Scientist: How does a nanobody grip a surface where hydrophobic side chains lie among charged ones, and burying a polar group costs it its water? The target is the ribonuclease VapC from Gammaproteobacteria.

Target sequence: MTGFMLDTDISSYIIRRRPAALAEKFQKHADSLCVSVMTAAELRFGAEKAGRPQLVELVEGFLERLAILDWTDGVCAHYARIRSALEQAGKPIGNMDLLIAAHAVSQRMTLVTNNLRHFAHVPGLKSEVWS

Starting nanobody: QVQLVESGGGLVQAGGSLRLSCAASGRTFSISLMAWFRQAPGKEREFVAAVYLRGSTHYADSVKGRFTISRDNAKNTVFLQMNSLKPEDTAVYYCAAGNSLFTDDFEAVAYYWGQGTQVTVSS

Folding the sequences together gives this model.
């Protein structure tokens, strides 16, 4: 079974915009969707930073509807390998993107993102744009 | 490949109570929604109650205040506490599971179904 992990940016887009054009695609794959706990942390931080109770409610409503996968010890080797490869190629990515990418690779998930360029050089990562 | 097994059905007098259980097994990591539906003889299957992974609940108007849905995430089990039962609650009760980001049309988003358990409420 192919699983799909939503990155933080696409998740935020869904929460803010509720894009009708993507609803059918997301429903088609609904039993296969997840986020990393790192994405859940980033979404909750964004709501906390904004100081708006309605945004907290929207984030929690979104997170209620899909699985949140724990970042466990089993991801560490994938993180180390990926980080080493990207640094050696001179193409580092942001720390949170790296954690999320390693998580997707470790779980054999396709990463769903609006920002393919952020993840283009991550070894072993399958990524897709769903917009 | 999720399997749902209901239990707890039976015969009860009107005004009585029953508690249904449904255990999910298999690959359950992406199932955020668990729900109960029912079907009376000669009628369409209808939604009863739903609960999301973090506890948000929804109820059909006909059961609000009488039925309570809950879940035990450690055991992947959903429960339906049915109080103040009426003869019109007589039906086969089905456990269902699925996910949705955009709709609370719970029948449309449920794609794993149990075999059902009979609940009969006598006058």
């Amino acid at each position: 079974m192919t699983g799909f992990m939503l990155d933080t940016d696409i998740s935020s887009y869904i929460i803010r915009r509720r894009p009708a054009a993507l609803a059918e695609k997301f429903q088609k794959h609904a039993d296969s969707l997840c986020v990393s706990v790192m994405t859940a942390a980033e979404l909750r931080f964004g709501a906390e930073k904004a100081g708006r109770p309605q945004l907290v409610e929207l984030v929690e409503g979104f997170l209620e509807r899909l699985a949140i996968l724990d970042w466990t010890d089993g991801v560490c080797a994938h993180y180390a390998r990926i980080r080493s490869a990207l640094e050696q190629a001179g193409k580092p990515i942001g720390n949170m993107d790296l954690l999320i990418a390693a998580h997707a690779v470790s779980q054999r998930m396709t990463l769903v993102t609006n920002n393919l360029r952020h993840f283009a050089h991550v070894p072993g990562l399958k990524s897709e744009v769903w917009s | 490949q999720v399997q749902l097994v209901e239990s707890g059905g039976g015969l009860v007098q009107a005004g009585g109570s029953l508690r249904l259980s449904c255990a999910a097994s298999g690959r359950t990591f992406s199932i955020s929604l668990m729900a109960w539906f029912r079907q009376a003889p000669g009628k369409e299957r209808e939604f009863v109650a739903a609960v999301y992974l973090r506890g948000s609940t929804h109820y059909a108007d006909s059961v609000k205040g009488r039925f309570t849905i809950s879940r035990d995430n450690a055991k992947n089990t959903v429960f339906l506490q049915m109080n103040s039962l009426k003869p019109e609650d007589t039906a086969v009760y089905y456990c269902a599971a699925g996910n949705s980001l955009f709709t609370d049309d719970f029948e449309a988003v449920a794609y794993y179904w149990g075999q059902g358990t009979q609940v009969t409420v006598s006058s």

Colleague: Every structure and binding effect we discuss is computed, not measured. Numbering is sequential along each chain, with no antibody scheme. Residues belong to the nanobody unless we assign them to the target.

Scientist: What do Ser30Gly in CDR1 and Asn99Ser in CDR3 do?

Colleague: Predicted binding is greatly improved, and this mutant becomes the template for further mutations. Ser30 rests against target Ser32, whereas Gly30 makes a backbone-to-backbone hydrogen bond with target Asp31. Ser99 keeps asparagine's bond to target Ala30 and adds one from its backbone to target Gln27. Smaller residues may let the loops approach more closely, though neither mutation is tested alone.

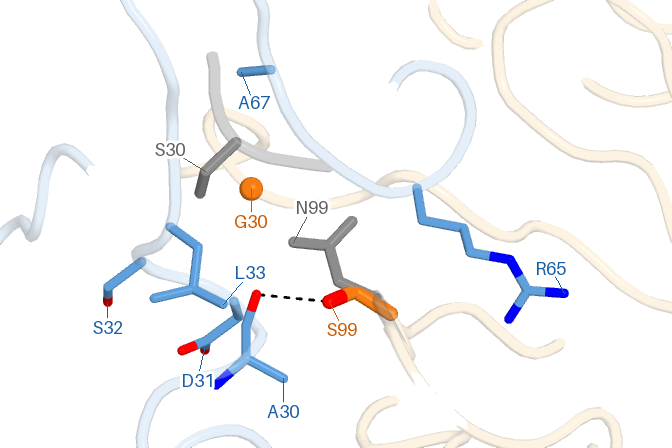
Asn99Ser and Ser30Gly, with old side chains gray and new ones orange, near target Ala30, Asp31 and Ser32 in blue. In every panel, a dashed line is a polar contact in that particular model; a bond that most other predictions lack is treated as absent in the text.

Scientist: And Arg27Thr, Phe29Leu and Ser32Gly in CDR1, with Phe102Leu in CDR3?

Colleague: Predicted binding is improved, so all four enter the template. Thr27 replaces a salt bridge to target Asp31 with packing, while Leu29 keeps most of phenylalanine's contacts and adds a backbone bond to that aspartate. Gly32 gives up a hydrogen bond to target Arg65. Leu102 trades target Ile14 for Pro19 and Leu22. The new fit apparently outweighs the lost polar contacts.

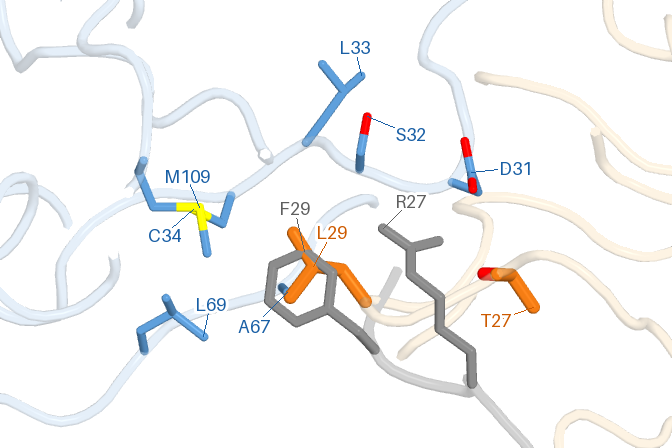
Phe29Leu and Arg27Thr beside target Asp31, Cys34 and Met109.

Scientist: What about Tyr52Thr in CDR2 and Tyr111Met in CDR3?

Colleague: They reduce predicted binding, and the template stays. Both replacements preserve packing, but Tyr52's hydrogen bond to target Arg65 and Tyr111's to target Glu24 disappear. Threonine is probably too short, and methionine has no hydroxyl.

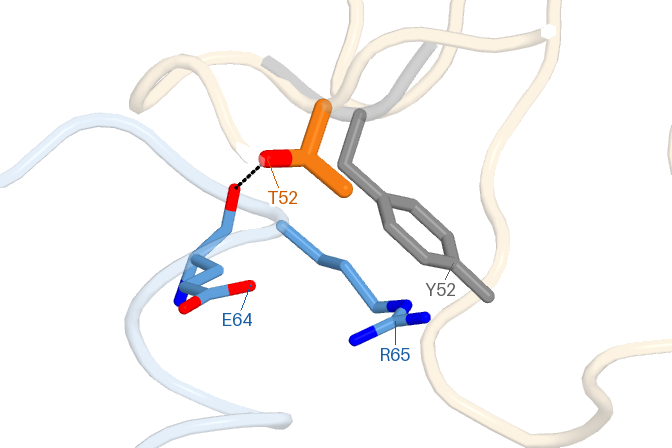
Tyr52Thr beside target Glu64 and Arg65.

Scientist: How does Leu29Arg fare with Arg54Ile in CDR2?

Colleague: Predicted binding is sharply reduced. In the template, Leu29 lies against target Cys34 and Met109, and Arg54 against target Glu64 and Ile68. The mutant cannot be placed reliably, so I can only infer a cost from adding charge at a hydrophobic patch or removing it beside a glutamate.

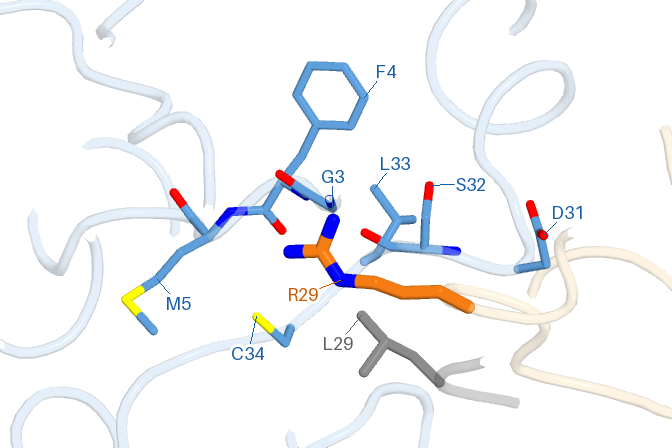
Leu29Arg superimposed on the template's pose, near target Asp31, Ser32 and Cys34.

Scientist: And Ser100Asp with Leu102Gly in CDR3?

Colleague: Here predicted binding is reduced. Asp100 exchanges a backbone hydrogen bond to target Arg65 for a salt bridge, but glycine abandons leucine's packing against target Pro19, Leu22, Ala23 and Phe26. The charge pair seemingly cannot repay that loss.

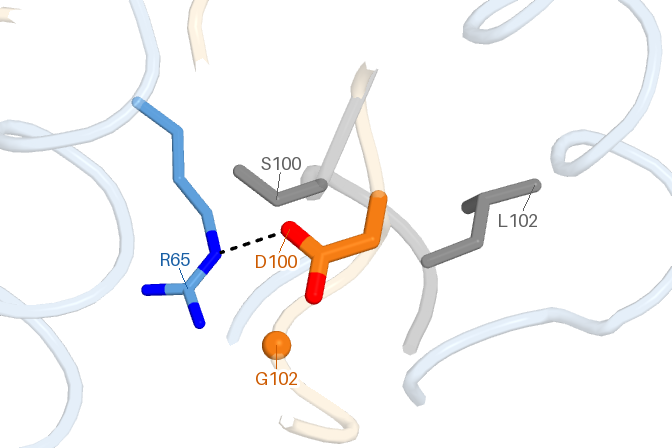
Leu102Gly and Ser100Asp near target Arg65, with the old binder overlaid on the new pose.

Scientist: What happens with Leu53Ile in CDR2 and Leu102Ile?

Colleague: The pair improves predicted binding and joins the template. Ile53 keeps target Leu66 and Ala67 and also reaches target Arg65. Ile102 loses target Leu22 but gains a backbone hydrogen bond to target Arg18. Both remain hydrophobic, so the difference presumably lies in shape.

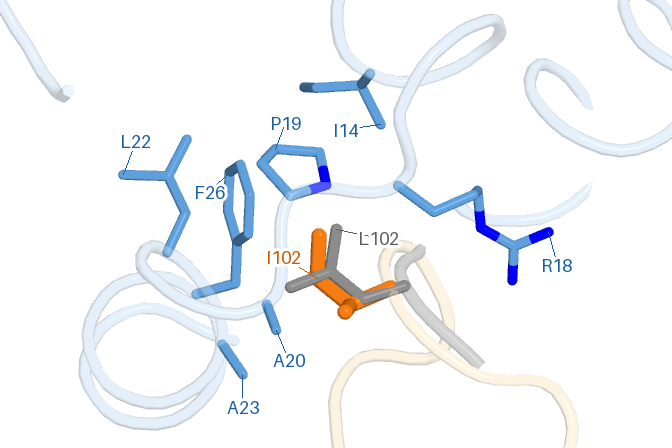
Leu102Ile among target Arg18, Pro19, Leu22, Ala23 and Phe26.

Scientist: What of Leu29Asp with Gly98Asp in CDR3?

Colleague: Predicted binding is greatly reduced, with no dependable pose. Aspartate seems ill suited to Leu29's hydrophobic neighbors. Gly98 only grazes target Gln27 and Ala30, and may leave little room for a charged side chain.

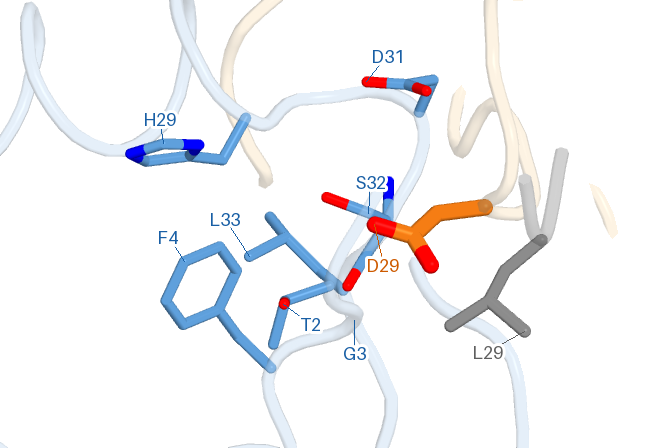
Leu29Asp superimposed on the template's pose, near target Asp31, Ser32 and Leu33.

Scientist: And Tyr52Leu with Ile102Pro?

Colleague: That mutant's predicted binding is much reduced. Leu52 still meets target Arg65, but Pro102 retains only target Arg18, losing Pro19, Ala23 and Phe26. Ser99 also loses contacts, suggesting that proline's constrained ring reshapes CDR3.

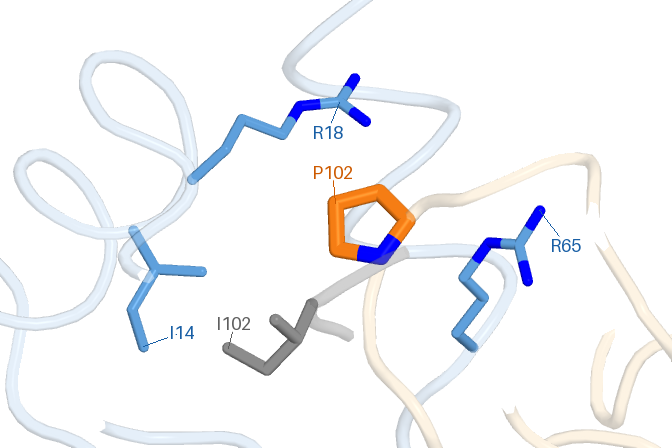
Ile102Pro near target Ile14, Arg18 and Arg65, with the old binder overlaid on the new pose.

Scientist: How about Thr28Ser in CDR1 and Tyr112Asn in CDR3?

Colleague: They strongly reduce predicted binding. Thr28's backbone bond to target Asp31 and Tyr112's bond to the backbone of target Gln27 vanish, and neither replacement holds a stable contact. Leu29 and Gly30 lose their bonds to target Asp31 too, so even a conservative mutation may help unsettle a loop.

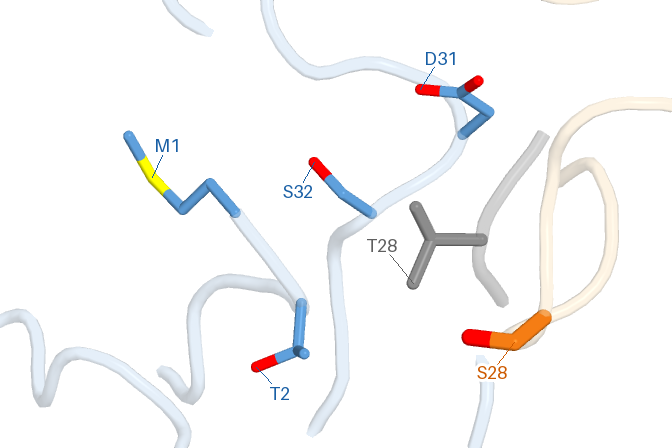
Thr28Ser near target Met1, Asp31 and Ser32.

Scientist: What follows from Gly30Asn, Tyr52Asn, Ser56Gly and Ile102Thr, across all three loops?

Colleague: Predicted binding is greatly reduced. In the template, Gly30 and Ser56 hydrogen-bond to target Asp31 and Glu64 respectively, Tyr52 touches target Arg65, and Ile102 covers the patch around target Phe26. Without a trustworthy mutant structure, contacts cannot tell us which change matters.

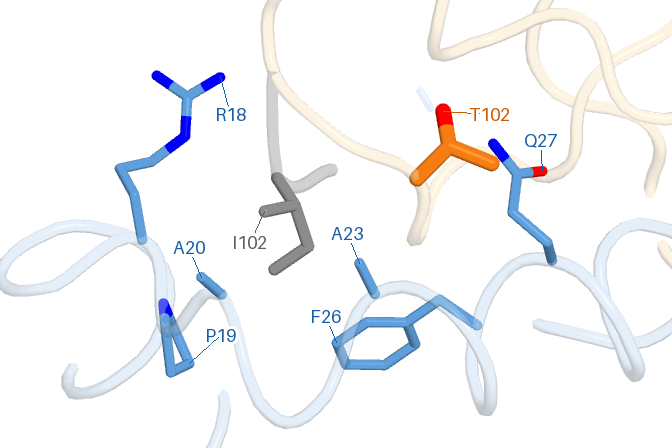
Ile102Thr superimposed on the template's pose, near target Arg18, Phe26 and Gln27.

Scientist: And Gly32Glu, Gly98Tyr, Ser99Leu and Ile102Thr?

Colleague: Again predicted binding is sharply reduced, and the placement is uncertain. Both glycines and Ser99 sit near target Ala30, so three larger residues may crowd it. Threonine also brings a hydroxyl to isoleucine's largely nonpolar site.

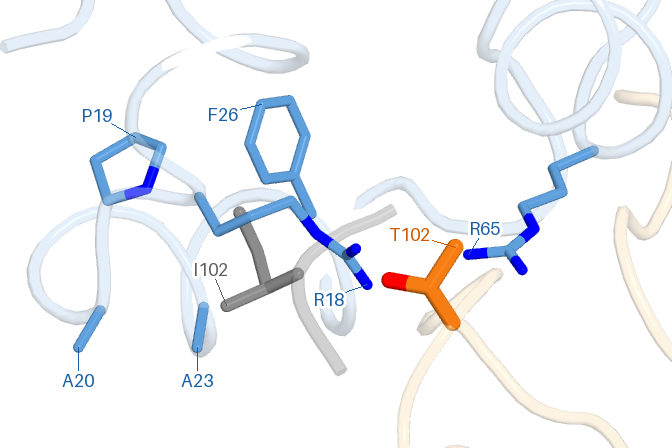
Ile102Thr superimposed on the template's pose, near target Ala23, Phe26 and Arg65.

Scientist: What if Gly32Glu comes with Tyr52Trp, Val109Asn and Tyr111Met?

Colleague: Predicted binding is heavily reduced. Glu32 gains a backbone bond to target Ala30, and Trp52 stays against target Arg65. In CDR3, however, Asn109 loses valine's backbone bond to target Gln27, and Met111 loses tyrosine's bond to target Glu24. Those losses may dominate.

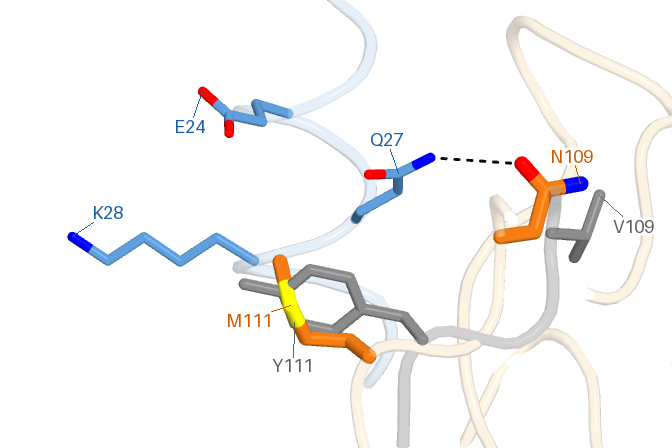
Tyr111Met and Val109Asn beside target Glu24, Gln27 and Lys28.

Scientist: How do Gly26Ile in CDR1, Ile53Met, Ser99Gln and Tyr111Glu fare?

Colleague: Together they reduce predicted binding. Ile26 finds no lasting contact, and Met53 trades packing on target Arg65 for a backbone bond to target Glu64. Gln99 reaches target Leu33 and Arg65 but drops the bond to target Gln27. Glu111 loses the bond to target Glu24, which may repel it.

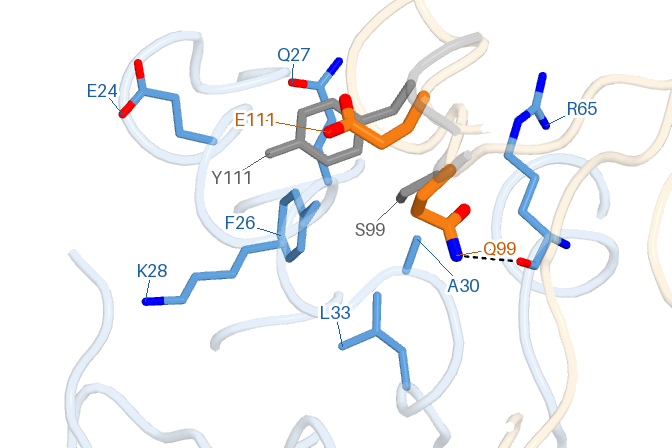
Ser99Gln and Tyr111Glu near target Glu24, Gln27, Leu33 and Arg65.

Scientist: And Ser99Gln with Val109Tyr?

Colleague: Predicted binding is reduced here too. Gln99 makes the same exchange, and Tyr109 loses valine's bond to target Gln27. The Gly30 bond to target Asp31 disappears in both glutamine mutants, suggesting that extra bulk shifts the binder.

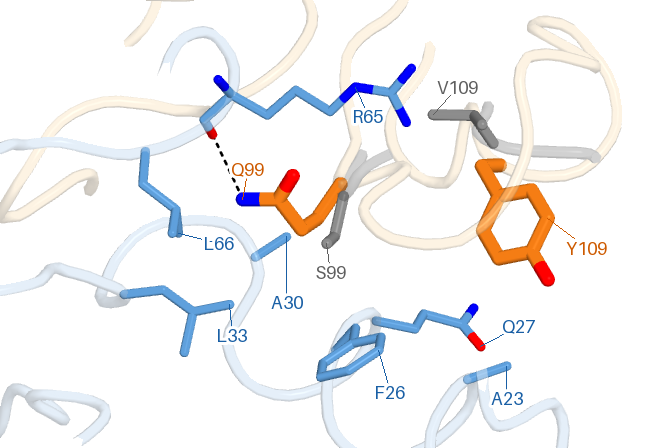
Ser99Gln and Val109Tyr near target Phe26, Gln27, Ala30 and Arg65.

Scientist: What about Leu29Arg with Tyr52Lys?

Colleague: Predicted binding is greatly reduced, and no reliable pose emerges. Arginine again puts charge where leucine meets target Met109, and lysine replaces a ring resting on the positively charged target Arg65. Either could be unfavorable.

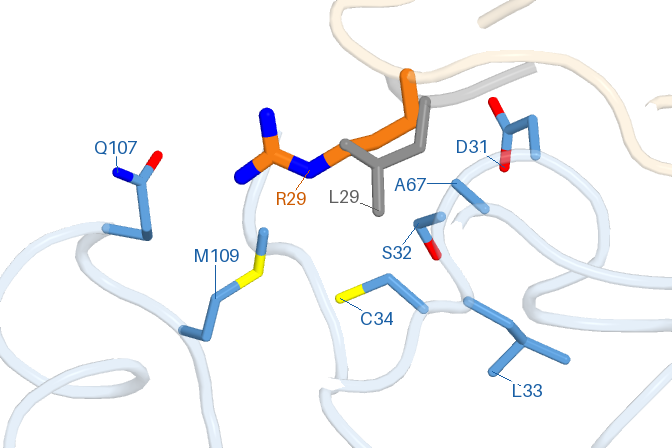
Leu29Arg near target Asp31, Cys34 and Met109.

Scientist: And Ile102Leu with Val109Ala?

Colleague: Predicted binding is improved, making this the template. Leu102 regains target Leu22 while giving up the backbone bond to target Arg18. Ala109 keeps the backbone bond to target Gln27, so valine's branches seem dispensable. Nearby, Leu101 gains packing against target Arg65 and Leu66. Since each swap at position 102 has a partner mutation, we cannot rank leucine against isoleucine.

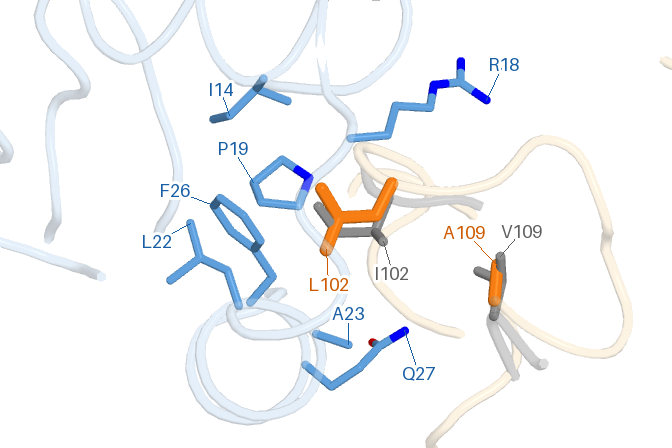
Ile102Leu and Val109Ala near target Arg18, Leu22, Phe26 and Gln27.

Scientist: What do Ile53Thr and Ser100Gly do?

Colleague: They greatly reduce predicted binding. Thr53 gains a backbone bond to target Glu64 but loses isoleucine's packing against target Arg65, Leu66 and Ala67. Gly100 keeps serine's backbone bond to target Arg65, yet Tyr111 and Tyr112 lose their hydrogen bonds. Lost packing and a looser CDR3 are both plausible causes.

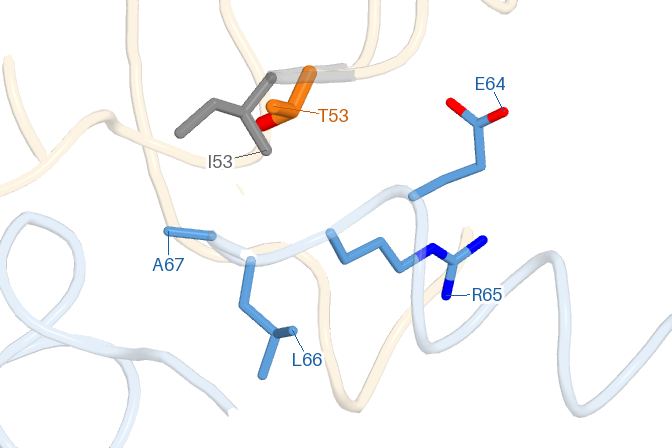
Ile53Thr beside target Glu64, Arg65, Leu66 and Ala67.

Scientist: Which design comes out best overall?

Colleague: The template carrying Arg27Thr, Phe29Leu, Ser30Gly, Ser32Gly, Leu53Ile, Asn99Ser, Phe102Leu and Val109Ala. Its predicted binding is greatly improved over the start, and its interface is modelled with confidence.

Final sequence: QVQLVESGGGLVQAGGSLRLSCAASGTTLGIGLMAWFRQAPGKEREFVAAVYIRGSTHYADSVKGRFTISRDNAKNTVFLQMNSLKPEDTAVYYCAAGSSLLTDDFEAAAYYWGQGTQVTVSS

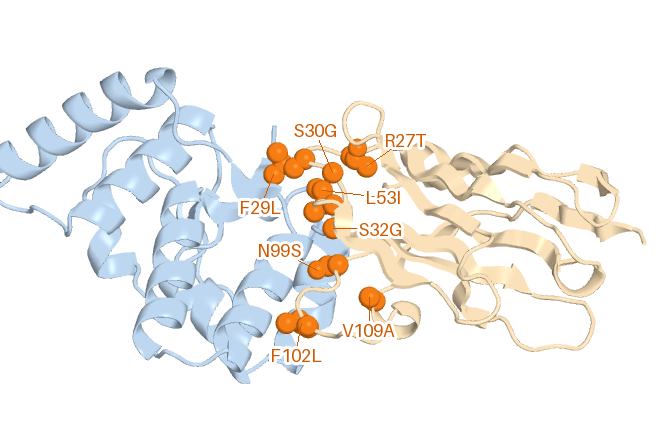
The whole final complex, with the target pale blue, the binder pale orange and side chains that differ from the start as orange spheres.

Scientist: So what does this target want from a binder?

Colleague: The mutations come in groups, so individual preferences are inferred. The predictions favor hydrophobic side chains at three places: Leu29 against target Cys34 and Met109, Ile53 against target Leu66 and Ala67, and Leu101 with leucine or isoleucine at 102 around target Phe26.

They also favor small residues at 30, 32, 98, 99 and 109, which may help the loop backbones bond to target Asp31 and Gln27. Tyrosines at 52, 111 and 112 supply hydrogen bonds to target Arg65, Glu24 and Gln27 respectively, while Asp104 pairs with target Arg18 and Arg65. The predictions argue against charge at 29, threonine at 53, glycine, proline or threonine at 102, bulk at the small positions, and replacing those tyrosines.